The target is an endolysin from Caudoviricetes, or possibly one domain of it.

Target sequence: MTDSKKLTDADIARAAKALVVSQAKVRAILDVEAPRGGFQDDGQVTILFEPHKFSEYTGGRFDKSHPHLSNPVWGAVPYSSYASQHGKLQQAVALDRDAALRATSWGIPQILGNNWKKVGAASLQDFINRMFRSEGAQLDLMVAFIQSDTELWNALKRGDWATVARKYNGSQYRKNQYDVKLAAAHRKFGGN

Starting minibinder sequence: SYLERLERKLARFRAGELLYEEAIALWADAKRVYRRAKRRGDPLAEEIVRLMEEAGFDGVESFD

The two are predicted to dock like this:
Amino acid sequence: MTDSKKLTDADIARAAKALVVSQAKVRAILDVEAPRGGFQDDGQVTILFEPHKFSEYTGGRFDKSHPHLSNPVWGAVPYSSYASQHGKLQQAVALDRDAALRATSWGIPQILGNNWKKVGAASLQDFINRMFRSEGAQLDLMVAFIQSDTELWNALKRGDWATVARKYNGSQYRKNQYDVKLAAAHRKFGGN
Amino acid sequence: SYLERLERKLARFRAGELLYEEAIALWADAKRVYRRAKRRGDPLAEEIVRLMEEAGFDGVESFD
């Protein structure tokens, strides 16, 4: 039985058309940069709550009272399981809803909620509602994210995998061989 | 009624106006009500699926 929340061939085709690239390139990015599904087994959106972002967005207001949710130092609060993330987010929402939702990475693309304008959502709540819909809707937001960065989008069109890897992973992309992995995934899906 | 409340929340969801905590609760409550209705042969189960799919909630088959 098909899981209707999962990506379909139609979703991939739509993304490829919007980006003006082959479906092989879309599949390559998903394979390398988005290996996790967009929903957990219980049907909730895959998220990661970021305590250092919550601290940043609240001016450190909760660092002392709620050190398990709010800490200015990246990595000082160990990430708990993905299954626990919605529970953590709900606790943070009770403290400061806007900051908590902005401090969370959402769905297949793991887009930080703070970037809701960048991907063309009408509001933070619109962004989140789209993330709850389906992996296809999450992919549409990933497409918008790529389109918002002209250098990234042009690199993808020309198959410049080093530039794509750098834009997605930062200046250290070669240490994890992301450019090599993208090129290999593209060949795997029938590119070149 | 439950359906009236669900319809109002789904309308807000389509408009991009449903709060995060409401979306979490909506999914959990819909699954619970669906399962109870299905065990009882209550056509409410079919109505829940129809309304959620119309609002863009794919994958309600996981309710089973």

Every structure and effect described here comes from computer prediction, and no binding was measured.

The first mutant carries S62A, in a loop near the binder's C-terminus, and predicted binding is essentially unchanged. Ser62 has no stable contact with the target, whereas alanine rests against the target's Asp42. The binder's Tyr20 also gains the target's Ile128, but binder residues Asp58 and Gly59 lose the target's Ser4. These gains and losses may cancel, and the starting design stays.

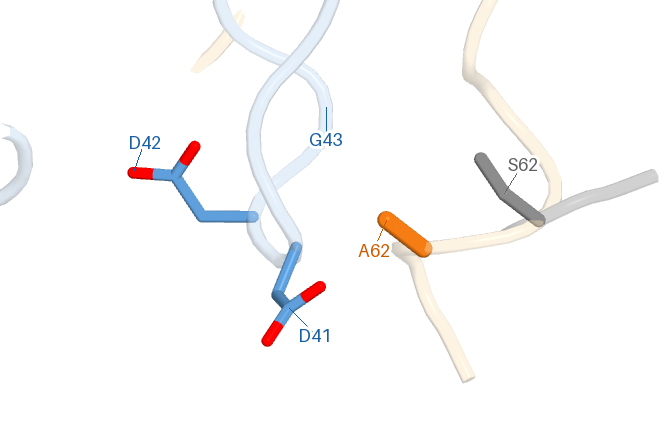
S62A beside the target's Asp41, Asp42 and Gly43, with the old side chain gray, the new one orange and target residues blue. Each close-up shows one of several predicted models, with close polar atoms joined by dashes; the text goes by what most predictions agree on, which may be fewer bonds.

With L18F, predicted affinity falls sharply. Leu18, in the loop between the binder's first two helices, hydrogen-bonds through its backbone to the target's Asn129, and the mutant has no reliable bound structure. Phenylalanine has the same backbone groups, so its ring may instead disturb the loop's shape.

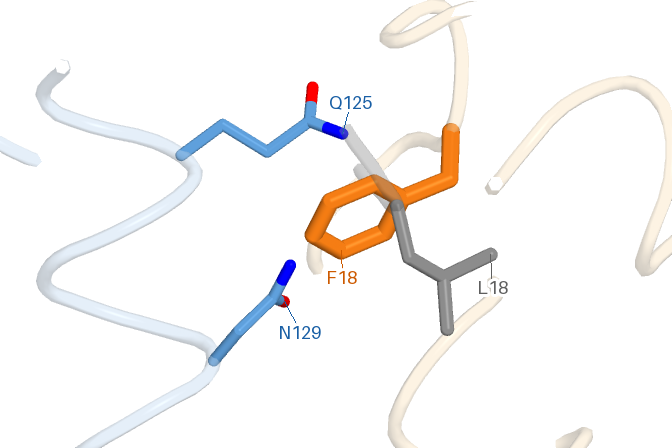
L18F with the target's Gln125 and Asn129.

E17K and A23P together are strongly disfavored by the calculation. The binder's Glu17 makes another backbone hydrogen bond to the target's Asn129, while Ala23, in helix 2, lies against the target's Phe132. This mutant cannot be placed with confidence. Proline tends to break helices, but the charge reversal at position 17 could also be responsible.

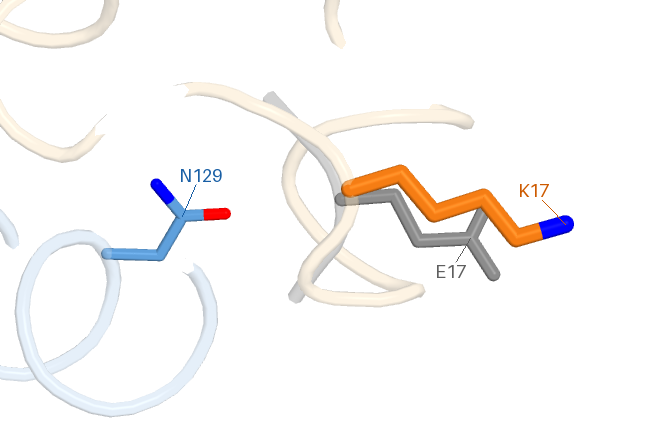
E17K, laid onto the earlier design's pose, with the target's Asn129.

The next mutation is G56D, and computed binding goes up. Gly56, in a binder loop after helix 3, only grazes the target's Arg133. Aspartate packs against it, and a negative side chain plausibly suits this positive neighbor. Elsewhere, the binder's Tyr20, Glu21 and Trp27 gain packing on the target's Ile128, Arg97 and Asp42, respectively, while contacts with the target's Ser4 are lost. This mutant becomes the best design so far.

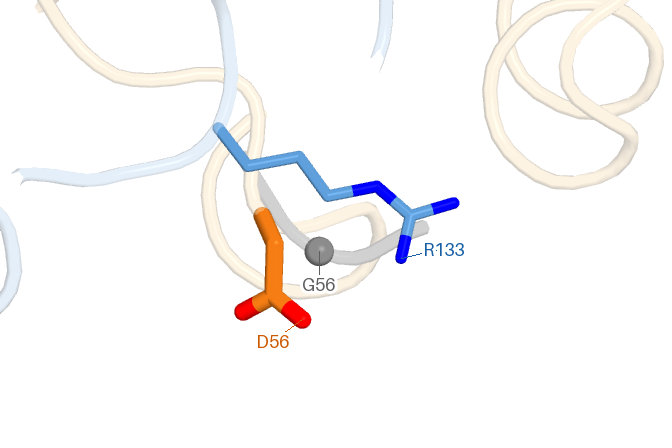
G56D with the target's Arg133.

Y2F leaves predicted affinity about where it was. Neither residue at this position in the binder's helix 1 makes lasting contact with the target, so the hydroxyl probably matters little. The mutation is not kept.

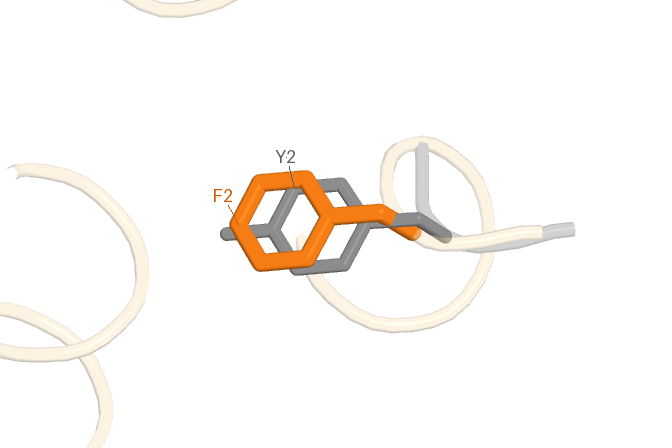
Y2F, with no target residue close enough to be drawn.

For L18P, computed binding drops steeply. Leu18's backbone bond to the target's Asn129 gives way to an uncertain binding mode. Proline lacks an amide hydrogen and restricts the backbone, so, like phenylalanine, it may keep the loop from presenting itself to the target.

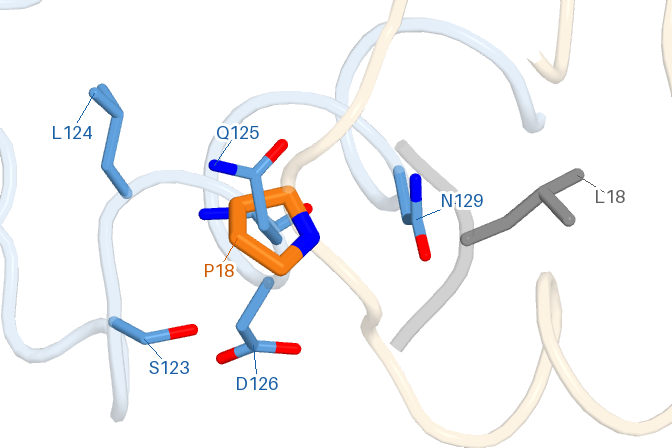
L18P, laid onto the earlier design's pose, near the target's Gln125, Asp126 and Asn129.

Combining F13R with E61I reduces predicted binding. Phe13, in the binder's helix 1, lies against the target's Asn129, Phe132 and Arg133. Arginine gives up this packing and sits near the target's Lys5, another positive charge. At binder position 61, glutamate's contact with the target's Thr2 becomes a faint touch of Asp42 and Gly43. The backbone bonds of binder residues 16 to 18 are also lost or rearranged. Losing the aromatic ring is a plausible cause, though the two mutations are not tested separately.

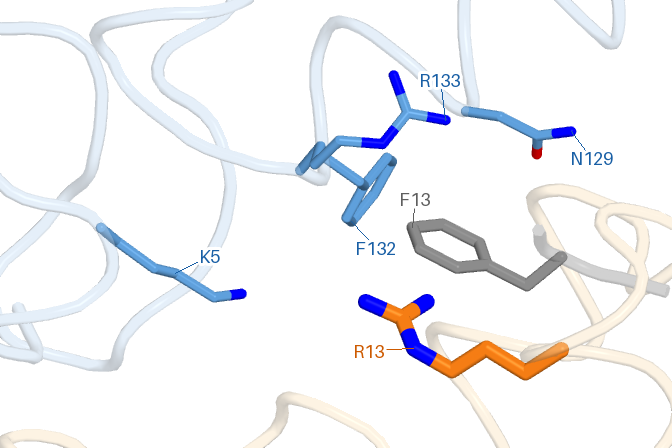
F13R with the target's Lys5, Asn129, Phe132 and Arg133.

L19K brings a large fall in predicted affinity. The binder's loop residue Leu19 packs against the target's Arg97 and Gln125, and with lysine no dependable complex emerges. A positive charge beside Arg97 is probably a poor substitute for a compact nonpolar group.

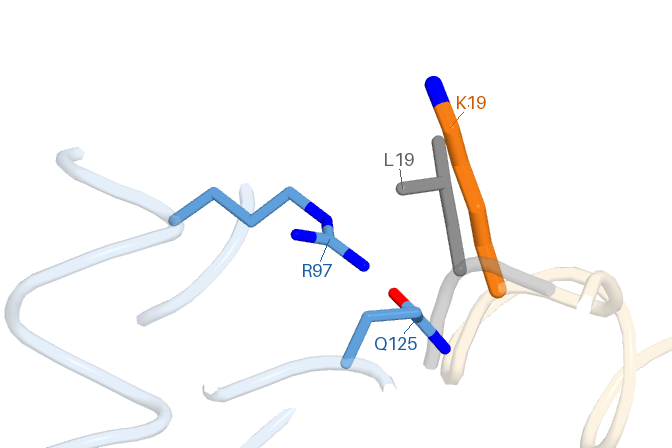
L19K with the target's Arg97 and Gln125.

Predicted binding is greatly reduced by Y20F. Tyr20, in the binder's helix 2, sits in a mostly hydrophobic pocket formed by the target's His86, Leu89, Gln90, Val93, Leu101, Trp106, Ile128 and Phe132, and hydrogen-bonds to His86. Phenylalanine lacks only the hydroxyl, yet the mutant's placement becomes unreliable. The bond to His86 may therefore be what fixes the ring in the pocket.

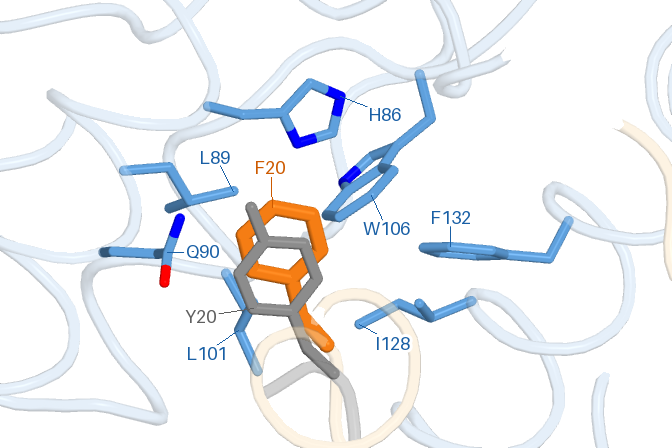
Y20F, laid onto the earlier design's pose, among target residues including His86, Trp106 and Phe132.

The pair I24V and W27L, both in the binder's helix 2, is favored by the calculation. Ile24 touches the target's His86 and Phe132, whereas valine keeps Phe132 and gains both packing and a backbone hydrogen bond with the target's Gln44. Trp27 covers the target's Asp42, Gly43 and Gln44, and leucine retains the latter two. Smaller side chains may let the helix settle against this target loop, although neither mutation can be credited alone. Both are carried into the best design so far.

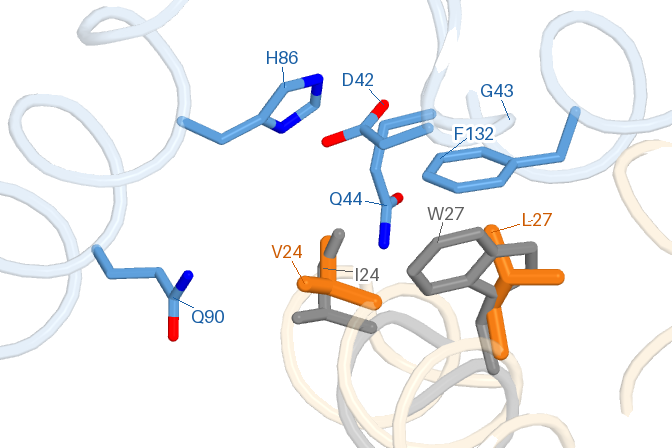
I24V and W27L with target residues including Gly43, Gln44, His86 and Phe132.

When A23I is paired with S62D, computed binding goes far down. Isoleucine touches the target's Phe132, as Ala23 does. In the best design so far, Ser62 hydrogen-bonds to the backbone of the target's Asp42, but aspartate loses that bond and lies beside the target's negatively charged Asp41. The binder's Phe13 also loses the target's Asn129 and Arg133, and Gly16 its bond to the target's Asp126. Crowding at position 23, repulsion at position 62, or both could explain the result.

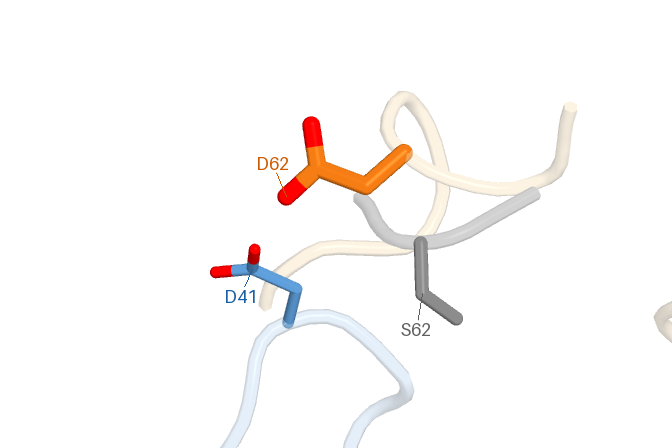
S62D with the target's Asp41, the old binder laid onto the new pose.

Predicted affinity also falls a long way with F57D. The binder's loop residue Phe57 packs against the target's Phe132, whereas aspartate merely brushes the target's Ser4. The binder shifts, and its Phe13 and Gly16 lose the same contacts as in the previous mutant. A small charged group apparently cannot replace an aromatic ring on this hydrophobic surface.

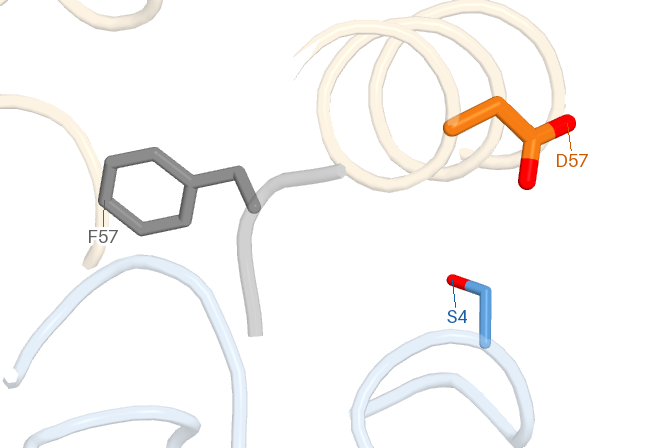
F57D with the target's Ser4, the old binder laid onto the new pose.

L27Y lowers computed binding. Leucine contacts the target's Gly43 and Gln44, while tyrosine keeps Gly43 and trades Gln44 for Lys5. The binder's Ser62 also loses its hold on the target's Asp42. Together with the earlier replacement of tryptophan, this suggests that a large aromatic ring fits here less well than leucine.

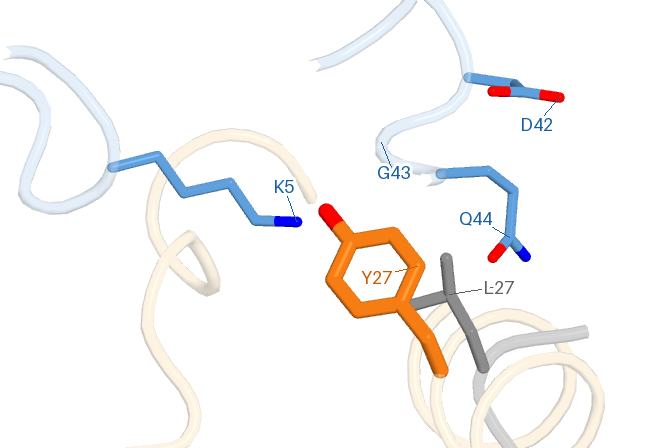
L27Y with the target's Lys5, Asp42, Gly43 and Gln44.

The calculation heavily disfavors Y20D. Tyrosine's pocket contacts and its bond to the target's His86 are replaced by no trustworthy bound arrangement. Aspartate is short and would bury a charge among hydrophobic residues. Since phenylalanine also fares badly, the pocket seems to need both the ring and its hydroxyl.

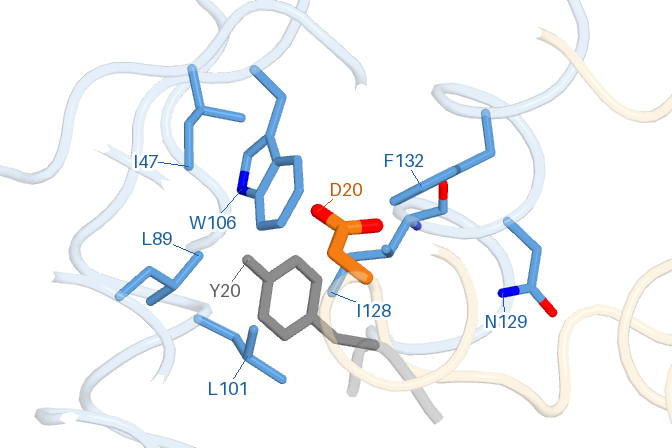
Y20D, laid onto the earlier design's pose, among target residues including Leu89, Leu101, Trp106 and Phe132.

With L18M, predicted binding is reduced. Methionine preserves leucine's backbone bond to the target's Asn129, so the contacts do not explain the decline. All three replacements at this position fare worse, perhaps because leucine best supports the binder's own loop.

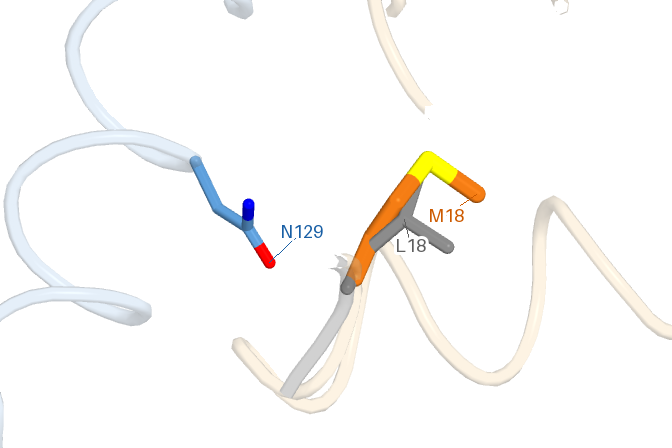
L18M with the target's Asn129.

Predicted affinity rises with D58G. The binder's loop residue Asp58 packs against the target's Lys5 and Phe39 and forms backbone-to-backbone hydrogen bonds with the target's Phe132 and Arg133. Glycine gives up the packing but keeps the bonds, and the binder's Tyr34 and Val49 gain contact with the target's Met1. The backbone seems to be what counts here, and glycine may let it adopt the required shape with less strain. This mutant is now the best design so far.

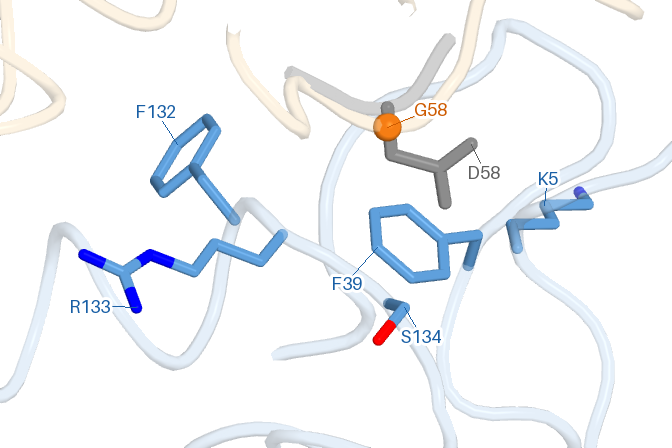
D58G with target residues including Lys5, Phe39, Phe132 and Arg133.

E21Y sends computed binding sharply down. Glu21, in the binder's helix 2, forms a salt bridge with the target's Arg97. Neutral, bulky tyrosine cannot do so, and the mutant finds no convincing position on the target, suggesting that this charge pair helps orient the helix.

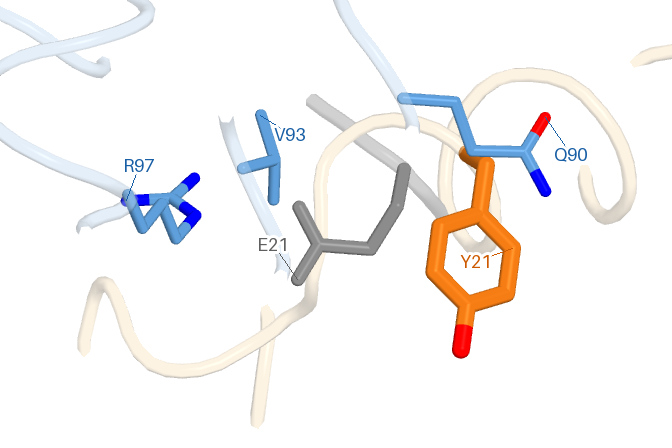
E21Y with the target's Gln90, Val93 and Arg97.

The best design overall carries I24V, W27L, G56D and D58G. Its predicted binding is much improved over the start, and its interface is modelled with confidence.

Final sequence: SYLERLERKLARFRAGELLYEEAVALLADAKRVYRRAKRRGDPLAEEIVRLMEEADFGGVESFD

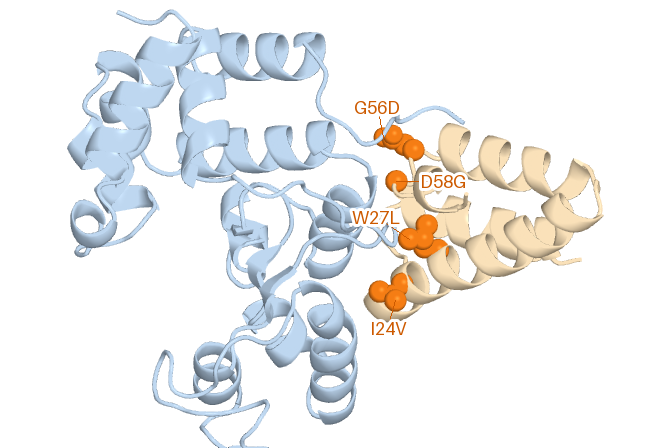
The final complex, with the target pale blue, the binder pale orange and the side chains that differ from the start as orange spheres.

The predictions favor a binder anchored by tyrosine at position 20, filling the target's hydrophobic pocket and hydrogen-bonding to its His86. Beside it, leucine at 19 and glutamate at 21 engage the target's Arg97. The binder's loop at 16 to 18 supplies backbone bonds to the target's Asp126 and Asn129, and does best with leucine at 18.

The target's Phe132 is best surrounded by nonpolar side chains: phenylalanine at binder position 57 and, on evidence from paired mutations only, phenylalanine at 13, alanine at 23 and valine at 24. Leucine at 27 suits the target's Gly43 and Gln44, while aspartate at 56 and glycine at 58 suit the region around its Arg133.

The calculations argue against proline in the contact loop or helix 2, aromatic bulk at 18, 21 or 27, and charges in place of hydrophobic anchors. It is probably also best to avoid placing like charges beside the target's Lys5, Asp41 or Arg97.